Mutational analysis of an antibody Fv directed at a MarR family regulator

The target was a MarR family transcriptional regulator from Thomasclavelia, with the sequence: MTEPQWQILSKNIQLFHSFARMILTQEKLRSLTANEMEIISHIYLSKEHQTPLSISQATNMKKEAVSRSLKNLFNKKLLNKIKCPFDERSYYLIITPRGLLEMDKNYQILLKPYIFLKQELGEETFHNLIQSIEKANSLFKLYKEMESINEIL

The starting Fv, numbered sequentially along each chain, was: VH: QVQLQESGPGLVKPSETLSLTCTVSGGSNGLYGDSWIRQPPGKGLEWIGYIINDVQTVYNPSLKSRVTISVDTAKNQFSLNLNSVTAADTAVYYCARFSYGHLLSGGSGGITSVWGQGTPVTVSS VL: DIVMTQSPLSLPVTPGEPASMSCRSSQSLQDDDGINSLDWYLQKPGQSPQLLIYLNTNRASGVSDRFSGSGSGTNFTLKISRVEAEDVGVYYCMQEYDLQITFGPGTKVDIK

Predicted structure:
Amino acid sequence: MTEPQWQILSKNIQLFHSFARMILTQEKLRSLTANEMEIISHIYLSKEHQTPLSISQATNMKKEAVSRSLKNLFNKKLLNKIKCPFDERSYYLIITPRGLLEMDKNYQILLKPYIFLKQELGEETFHNLIQSIEKANSLFKLYKEMESINEIL
Amino acid sequence: QVQLQESGPGLVKPSETLSLTCTVSGGSNGLYGDSWIRQPPGKGLEWIGYIINDVQTVYNPSLKSRVTISVDTAKNQFSLNLNSVTAADTAVYYCARFSYGHLLSGGSGGITSVWGQGTPVTVSS
Amino acid sequence: DIVMTQSPLSLPVTPGEPASMSCRSSQSLQDDDGINSLDWYLQKPGQSPQLLIYLNTNRASGVSDRFSGSGSGTNFTLKISRVEAEDVGVYYCMQEYDLQITFGPGTKVDIK
Repeated sequence: MTEPQWQILSKNIQLFHSFARMILTQEKLRSLTANEMEIISHIYLSKEHQTPLSISQATNMKKEAVSRSLKNLFNKKLLNKIKCPFDERSYYLIITPRGLLEMDKNYQILLKPYIFLKQELGEETFHNLIQSIEKANSLFKLYKEMESINEIL
Repeated sequence: QVQLQESGPGLVKPSETLSLTCTVSGGSNGLYGDSWIRQPPGKGLEWIGYIINDVQTVYNPSLKSRVTISVDTAKNQFSLNLNSVTAADTAVYYCARFSYGHLLSGGSGGITSVWGQGTPVTVSS
Repeated sequence: DIVMTQSPLSLPVTPGEPASMSCRSSQSLQDDDGINSLDWYLQKPGQSPQLLIYLNTNRASGVSDRFSGSGSGTNFTLKISRVEAEDVGVYYCMQEYDLQITFGPGTKVDIK
């Protein structure tokens, strides 16, 4: 028996919503905001000294959002600063040992549902799921470009 | 398991540069930072400095003008250079890696440390 | 810089009994979230130091639950609920509150 196409697609929408709610609910358990996590992760992954300006440029966050996030990270002792040798009004950002520990805790929270899926689905099935999502994301970029081309008529 | 081994000369003349290398073997999981620590004979531990992400260095202020810590990722090594040594720099020198959690192993999300065995360095004419 | 002190500098112990030692800092190690950036290390005779307790109260992986840390601000205590012969060595506290990490002078634990 074949269900109507719109009913199948509607069930798929509900399926995607259930998946997204689980992931987003897990992400709310973080101790760091999304902006804070993005900033400290960028500093760790970069092979260059980082400043508030370089963070704003790399993350495309507004200067005010970067400033608020950095203030919170300093107050929690997760980042510190050292004077920039070339500009006394600027400083380099340093991740503290506590910062590394807090990053790990937040990554574990974010990765836990995916580690569970990998374990329960097995390596091959999980890999195929990730590959399918990656391909879908690439197609959605194309979809947005086609929408932009057709926006006027 | 991660293992660390210090290497370098055991005897250095005053005013010369002490150069030590720490070779890291075994896989590293998750986030980590690397440190140099020393212990003068019969005395306590003194932190020299640490390095994170090959770039971010923090040094003990009493040593800052003389110390450099660097990384050679191709060789899995990090190094200590201490310039203009005196007899006060005679100590056992340790390298250490502090690792922060294990994302894939399901272990605790805490800190672990792995230290080298220590290498004695004497500064003498 | 933050100066760390420890007492006693020498602590004779009897196996099977509890033991306790103190660490003090020249300024508070407690942040706005109530986290105390104080760690404890043990250096057994002839060995490299090993981490026992991080952030005052958390045992490092593989460390016996006989070890516990407590205190806050400027005063901290390491307790061994039941001393064993392999607990002999020098116990160091270490602050990581500011960028310049410092160790205390150590408490040497020996069997009576």

All structures and effects on binding described here were computed predictions, and none was measured.

The first mutant combined VH Q56W and Y100F with VL Y54L and L99A, and in the model it appeared far worse at binding the target. In the starting design, VH Q56 hydrogen-bonded to the backbone of target I95, VH Y100 and VL Y54 shared target L101, and VL L99 lay against target N80, I82 and I94. The mutant could not be placed reliably, so the damage could not be traced to one position. The starting design remained the parent sequence, the best so far and the basis for the next mutant.

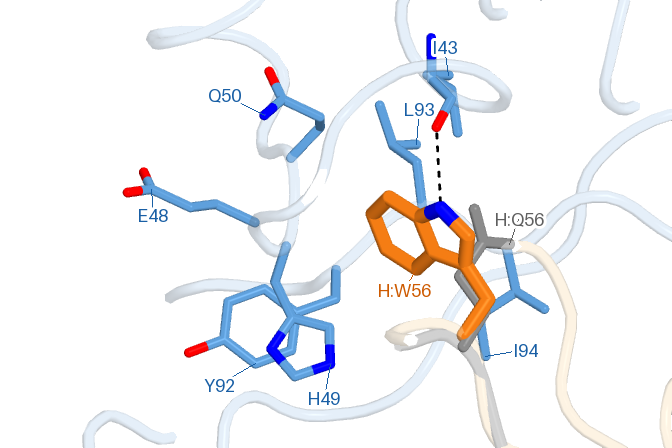
VH Q56W is shown near target I43, H49 and I94, with the old side chain gray, the new one orange and the target residues blue. The close-ups each come from a single predicted structure, whose polar contacts are dashed; the text goes by what most predictions agree on, which may be fewer bonds.

VH Y32F with N53W sharply lowered predicted binding. VH N53 had rested on target Y44 and bonded to the backbone of target S46, whereas VH Y32 only grazed the surface. No dependable pose emerged, although tryptophan may have been too bulky for a site so near the target backbone.

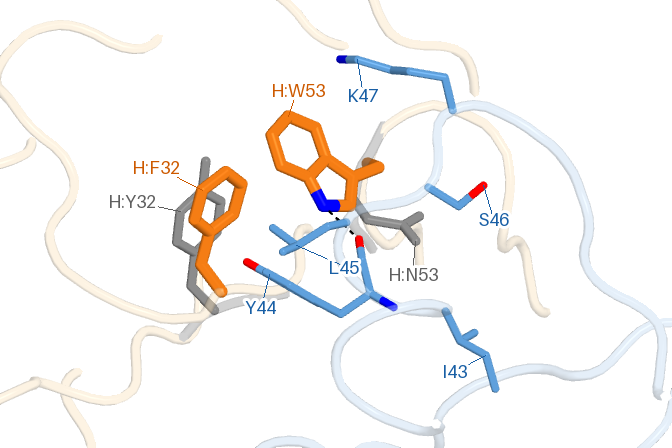
VH N53W and Y32F are shown with target Y44, S46 and K47.

The mutant carrying VH Q56L and I111L was predicted to underperform the parent sequence by a wide margin, and its placement was uncertain. Leucine cannot form the side-chain hydrogen bonds of glutamine, which suggests that the link to target I95 mattered. However, the packing of VH I111 on target L101 may also have been disturbed.

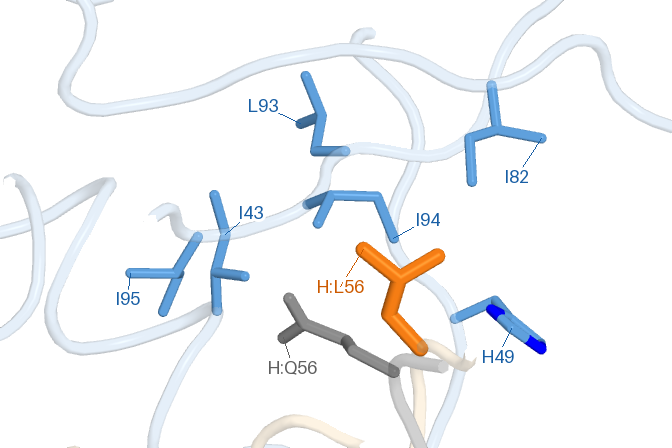
VH Q56L is overlaid on the parent pose beside target I43, I94 and I95.

The binder bearing VH I52F and VL S37Y was expected to stick less well than the parent sequence. VH F52 kept target Y44 but exchanged target L100 for I95. VL Y37 settled against target R98, while VL I35 lost that residue and VL Y97 lost target K77. The larger rings thus seemed to displace existing contacts as they made their own.

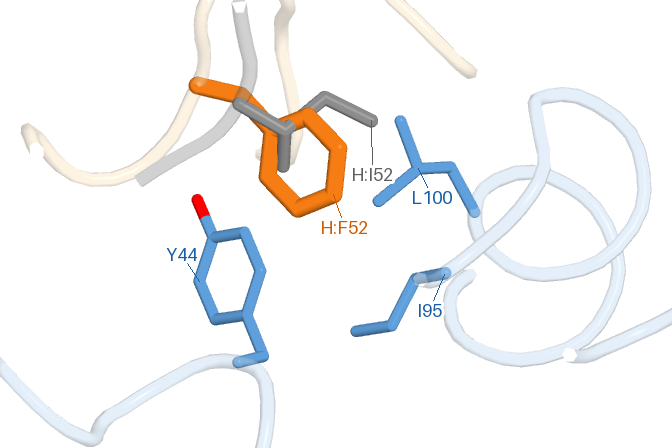
VH I52F is shown with target Y44, I95 and L100.

In the model, VH Y100V and L103A left the binder no better or worse. VH V100 retained target L100 and L101 and reached D104 in place of P97. VH A103 gave up target Y107, while neighbouring VH L104 picked up target Q108, perhaps in compensation. Neither mutation was kept.

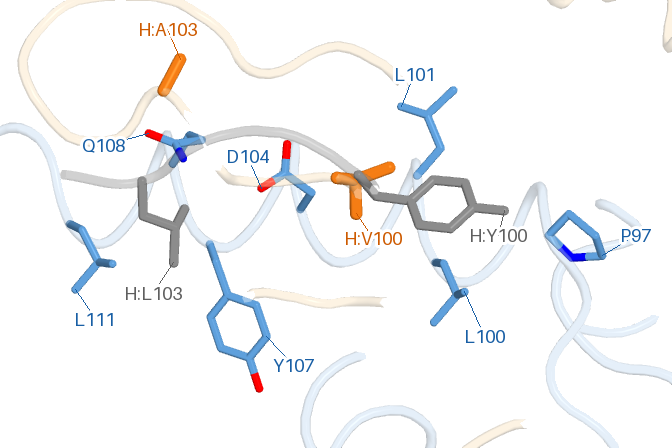
VH Y100V and L103A are shown with target P97, L100, L101, D104 and Y107.

VH N53S with G109S raised predicted binding, and this mutant became the parent sequence. VH S53 still packed against target Y44 but now bonded to its backbone instead of that of S46, and the backbone of VH Y32 also gained a bond to target Y44. Since VH residue 109 made no lasting contact in either form, the small polar serine at 53 was the likelier contributor, although it was not tested alone.

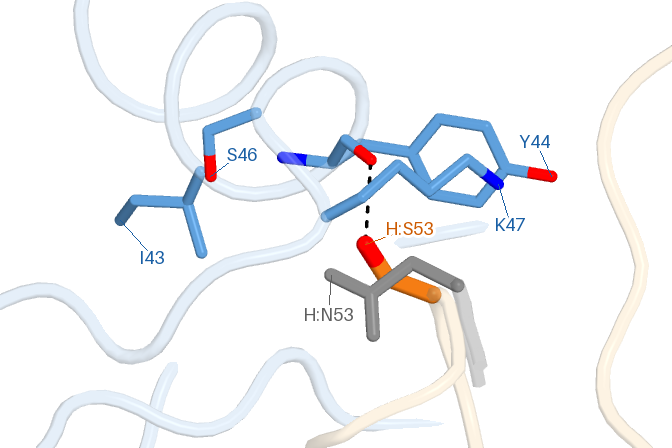
VH N53S is shown with target Y44, S46 and K47.

With VH Y50W and Q56K, the binder fell far below the parent sequence in predicted binding and had no credible pose. VH Y50 had only brushed the target, but VH Q56 had bonded to the backbone at both target I43 and I95. Lysine probably could not reproduce that bridge, though the added bulk of tryptophan may have contributed.

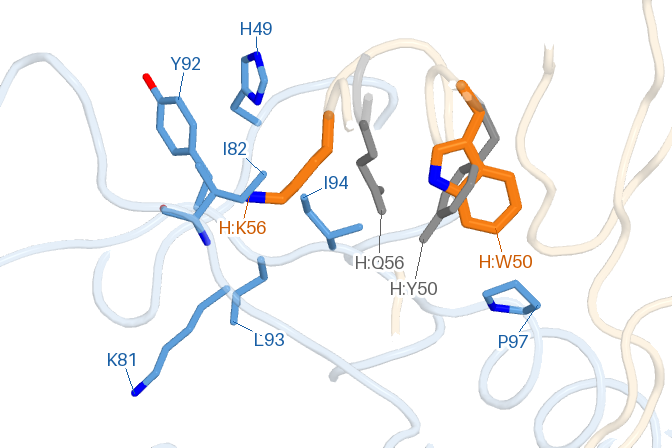
VH Q56K and Y50W are overlaid on the parent pose near target H49, I82, I94 and P97.

The binder bearing VH L31F and I52V with VL D31S and L99P was predicted to hold the target better, and it became the parent sequence. VH F31 kept the contacts with target Y44, L100, M103 and D104 and extended to Y107, plausibly covering this largely hydrophobic patch more fully. VH V52 preserved the packing of isoleucine. VL S31 replaced a salt bridge to target R98 with a hydrogen bond, and VL D32 gained a backbone bond with target N75. VL P99 stayed on target N80, leaving target I82 to VH V58. The gain could not be assigned to any one mutation.

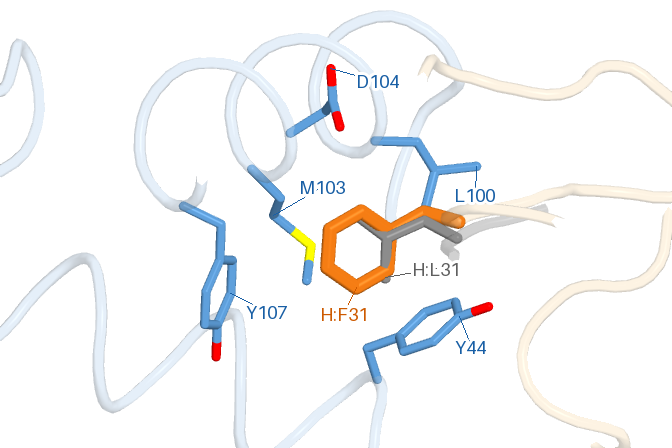
VH L31F is shown with target Y44, L100, M103, D104 and Y107.

VH V55W and L103R with VL Y54L and E96D appeared to leave the modelled binder far worse. VH W55 added a bond to the backbone of target S46, but VH R103 abandoned target Q108, L111 and I115. The shorter VL L54 and D96 scarcely reached target L101 and P97, respectively, and VH Y100 lost target L100. This widespread loss of packing probably outweighed the new bond.

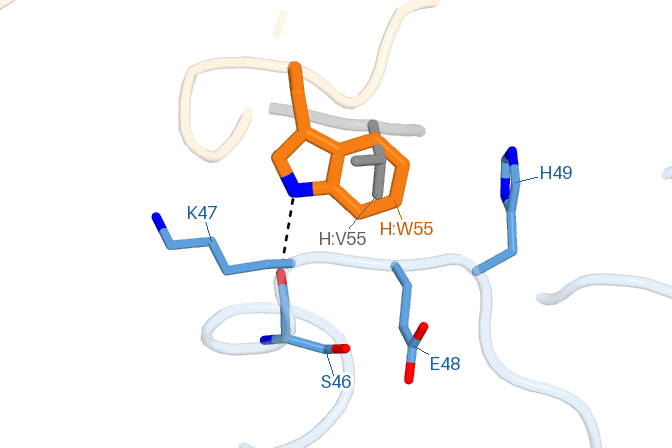
VH V55W is shown with target S46, K47, E48 and H49.

VH Y32P, Y50N and V58N with VL Y54F greatly lowered computed binding, and no trustworthy complex was obtained. Proline lacks an amide hydrogen and restricts the chain, so it may have disrupted the backbone bond from VH Y32 to target Y44. The asparagines also put polar groups where VH Y50 had met target P97 and VH V58 had met target I82 and I94.

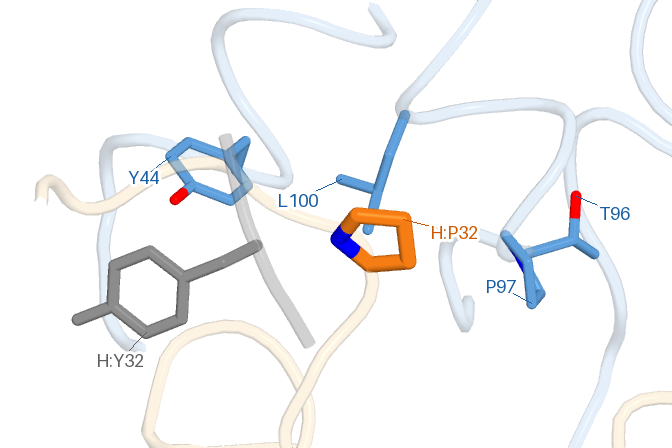
VH Y32P is overlaid on the parent pose near target Y44, P97 and L100.

The mutant with VH L103P and VL Q100Y was predicted to perform like the parent sequence and was not retained. Proline released target Q108, L111 and I115, while VL Y100 only skimmed target I82. The packing of VH L103 therefore seemed dispensable.

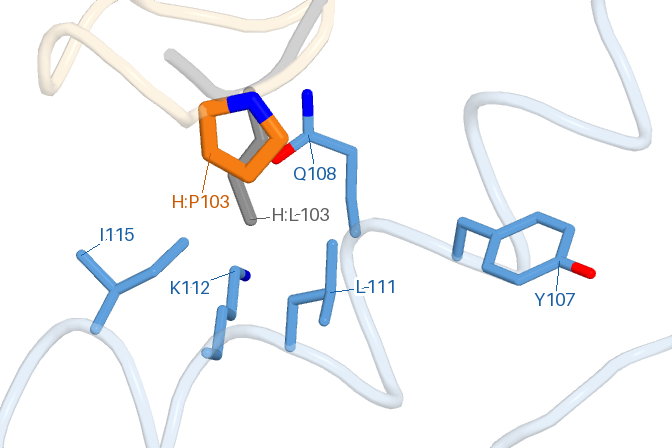
VH L103P is shown with target Q108, L111 and I115.

The binder bearing VH L103P and G106L was expected to stick about as well as the parent sequence, which stayed in place. Proline again made no lasting contact, and VH L106 reached target K112 without a net benefit.

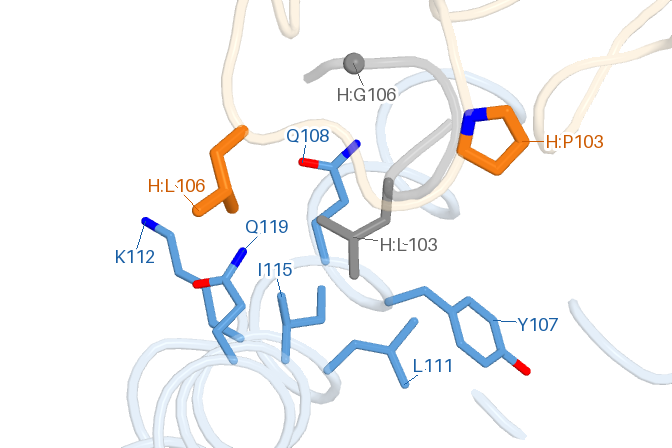
VH L103P and G106L are shown with target Q108, L111, K112 and I115.

In the model, VH Y100V and S108W with VL S31D and I35H left binding essentially unchanged, and they were set aside. VH V100 again held target L100 and L101, while VH W108 found no steady partner. VL D31 regained its salt bridge to target R98 and VL H35 hydrogen-bonded to the same arginine, but VL D33 lost its own bridge there. The arginine may simply have traded partners.

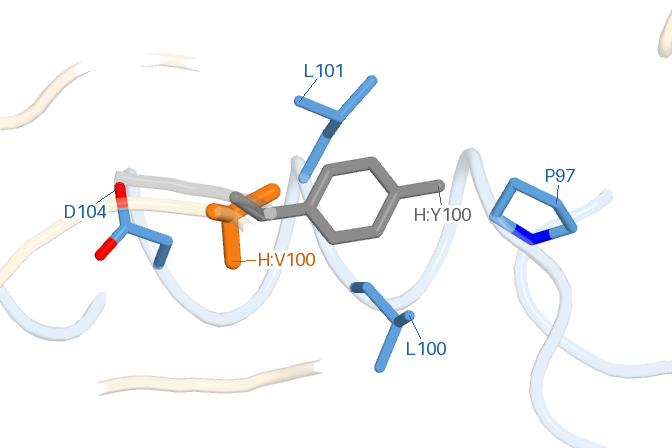
VH Y100V is shown with target P97, L100, L101 and D104.

VH G106L with VL D32S kept predicted binding steady and was not carried forward. VH L106 lay against target K112, I115 and Q119, and VL S32 kept the backbone bond with target N75 while adding one from its side chain. The contacts did not explain why these additions brought no gain.

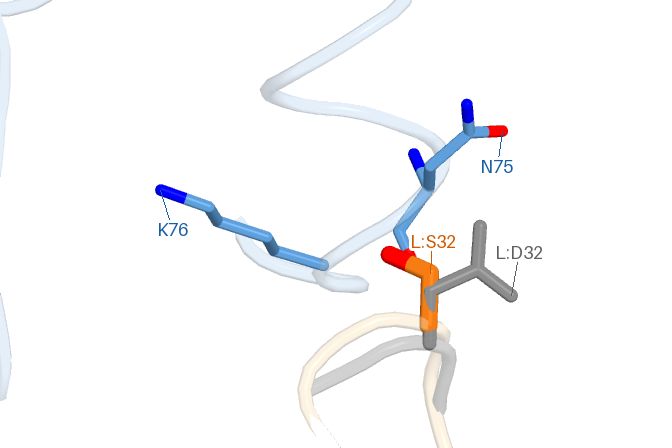
VL D32S is shown with target N75 and K76.

With VH F31L and L103F, the binder roughly matched the parent sequence in the prediction and did not replace it. VH L31 no longer reached target Y107, but VH F103 now did. One ring may have substituted for the other, or phenylalanine at VH 31 may have offered little over leucine.

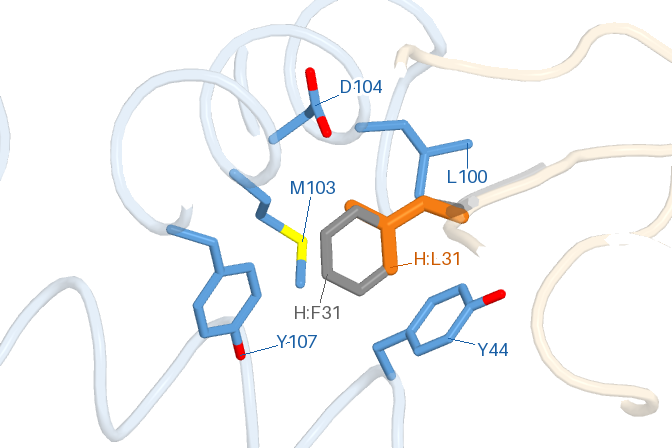
VH F31L is shown with target Y44, L100, M103, D104 and Y107.

The binder bearing VH T57Y and VL S37D was predicted to stick worse than the parent sequence. VH Y57 made only glancing contact with target H49 and I82, while VL D37 formed a salt bridge with target R98. Elsewhere, VH Y32 lost its bond to target Y44 and VH D54 its packing on target K47. A further acid may have added little at an arginine already paired with VL D33.

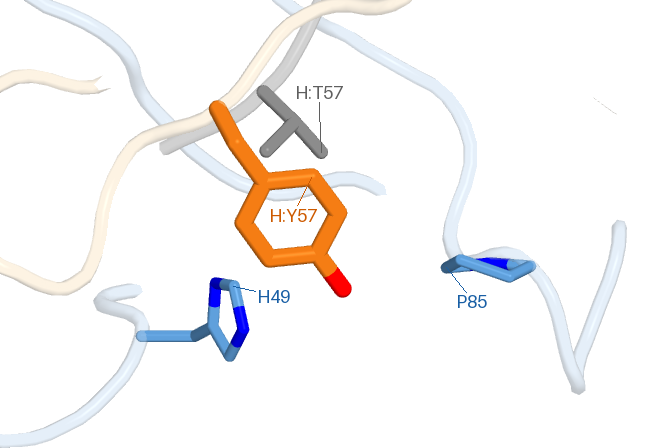
VH T57Y is shown with target H49 and P85.

In the model, VH H102D and G107E appeared to make the binder better, and both were kept. VH H102 had barely reached target D104 and VH G107 had lacked a steady contact, whereas both new residues hydrogen-bonded to target Q108 through their own backbones. VH L103 also regained target Y107, although the backbone bonds from VH Y32 to target Y44 and from VL D32 to target N75 were lost. The acidic side chains may have acted indirectly, by favouring a CDR-H3 conformation that suited the target helix.

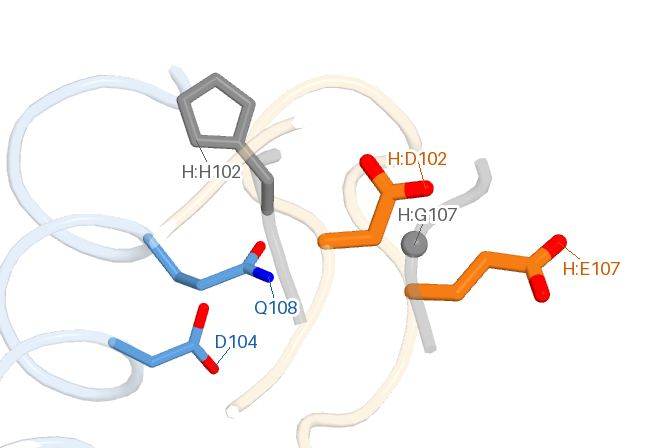
VH H102D and G107E are shown with target D104 and Q108.

This mutant was the best design overall, with far better predicted binding than the start and an interface modelled with moderate confidence. It carried VH L31F, I52V, N53S, H102D, G107E and G109S, together with VL D31S and L99P.

Its sequence was: VH: QVQLQESGPGLVKPSETLSLTCTVSGGSNGFYGDSWIRQPPGKGLEWIGYIVSDVQTVYNPSLKSRVTISVDTAKNQFSLNLNSVTAADTAVYYCARFSYGDLLSGESSGITSVWGQGTPVTVSS VL: DIVMTQSPLSLPVTPGEPASMSCRSSQSLQSDDGINSLDWYLQKPGQSPQLLIYLNTNRASGVSDRFSGSGSGTNFTLKISRVEAEDVGVYYCMQEYDPQITFGPGTKVDIK

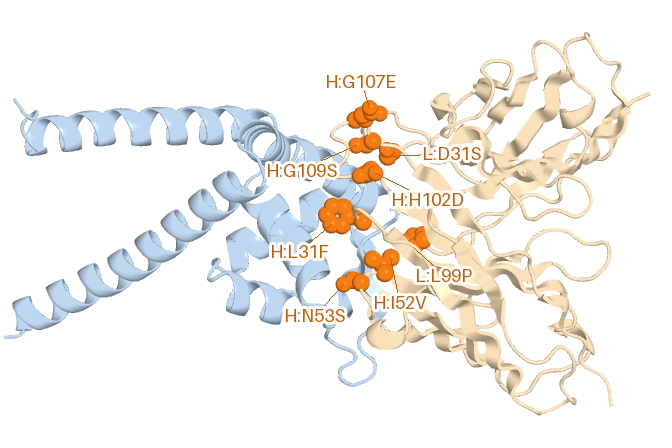
The final complex is shown with the target pale blue, the binder pale orange and the side chains that differ from the start as orange spheres.

Taken together, the predictions favoured a hydrophobic centre bordered by hydrogen bonds involving backbone atoms. The surface around target Y44, L100, L101 and M103 suited phenylalanine or leucine at VH 31, a branched aliphatic residue at VH 52, and tyrosine or valine at VH 100. Beside it, the preferred designs used serine at VH 53 and glutamine at VH 56 to engage the target backbone, and aspartate at VH 54 to pair with target K47. Acidic residues at VH 102 and 107 were favoured as a pair near target Q108, while VL S31, D33 and I35 gave target R98 a hydrogen bond, a countercharge and a packing surface.

The predictions argued against replacing VH Q56, VH Y32, VH Y50 or VL Y54, and against adding large aromatic residues to CDR-H2, although each such mutation was tested only alongside others. VH 103 tolerated several nonpolar side chains, and extra contacts from VH 106 or further partners for target R98 brought no predicted advantage in the combinations examined.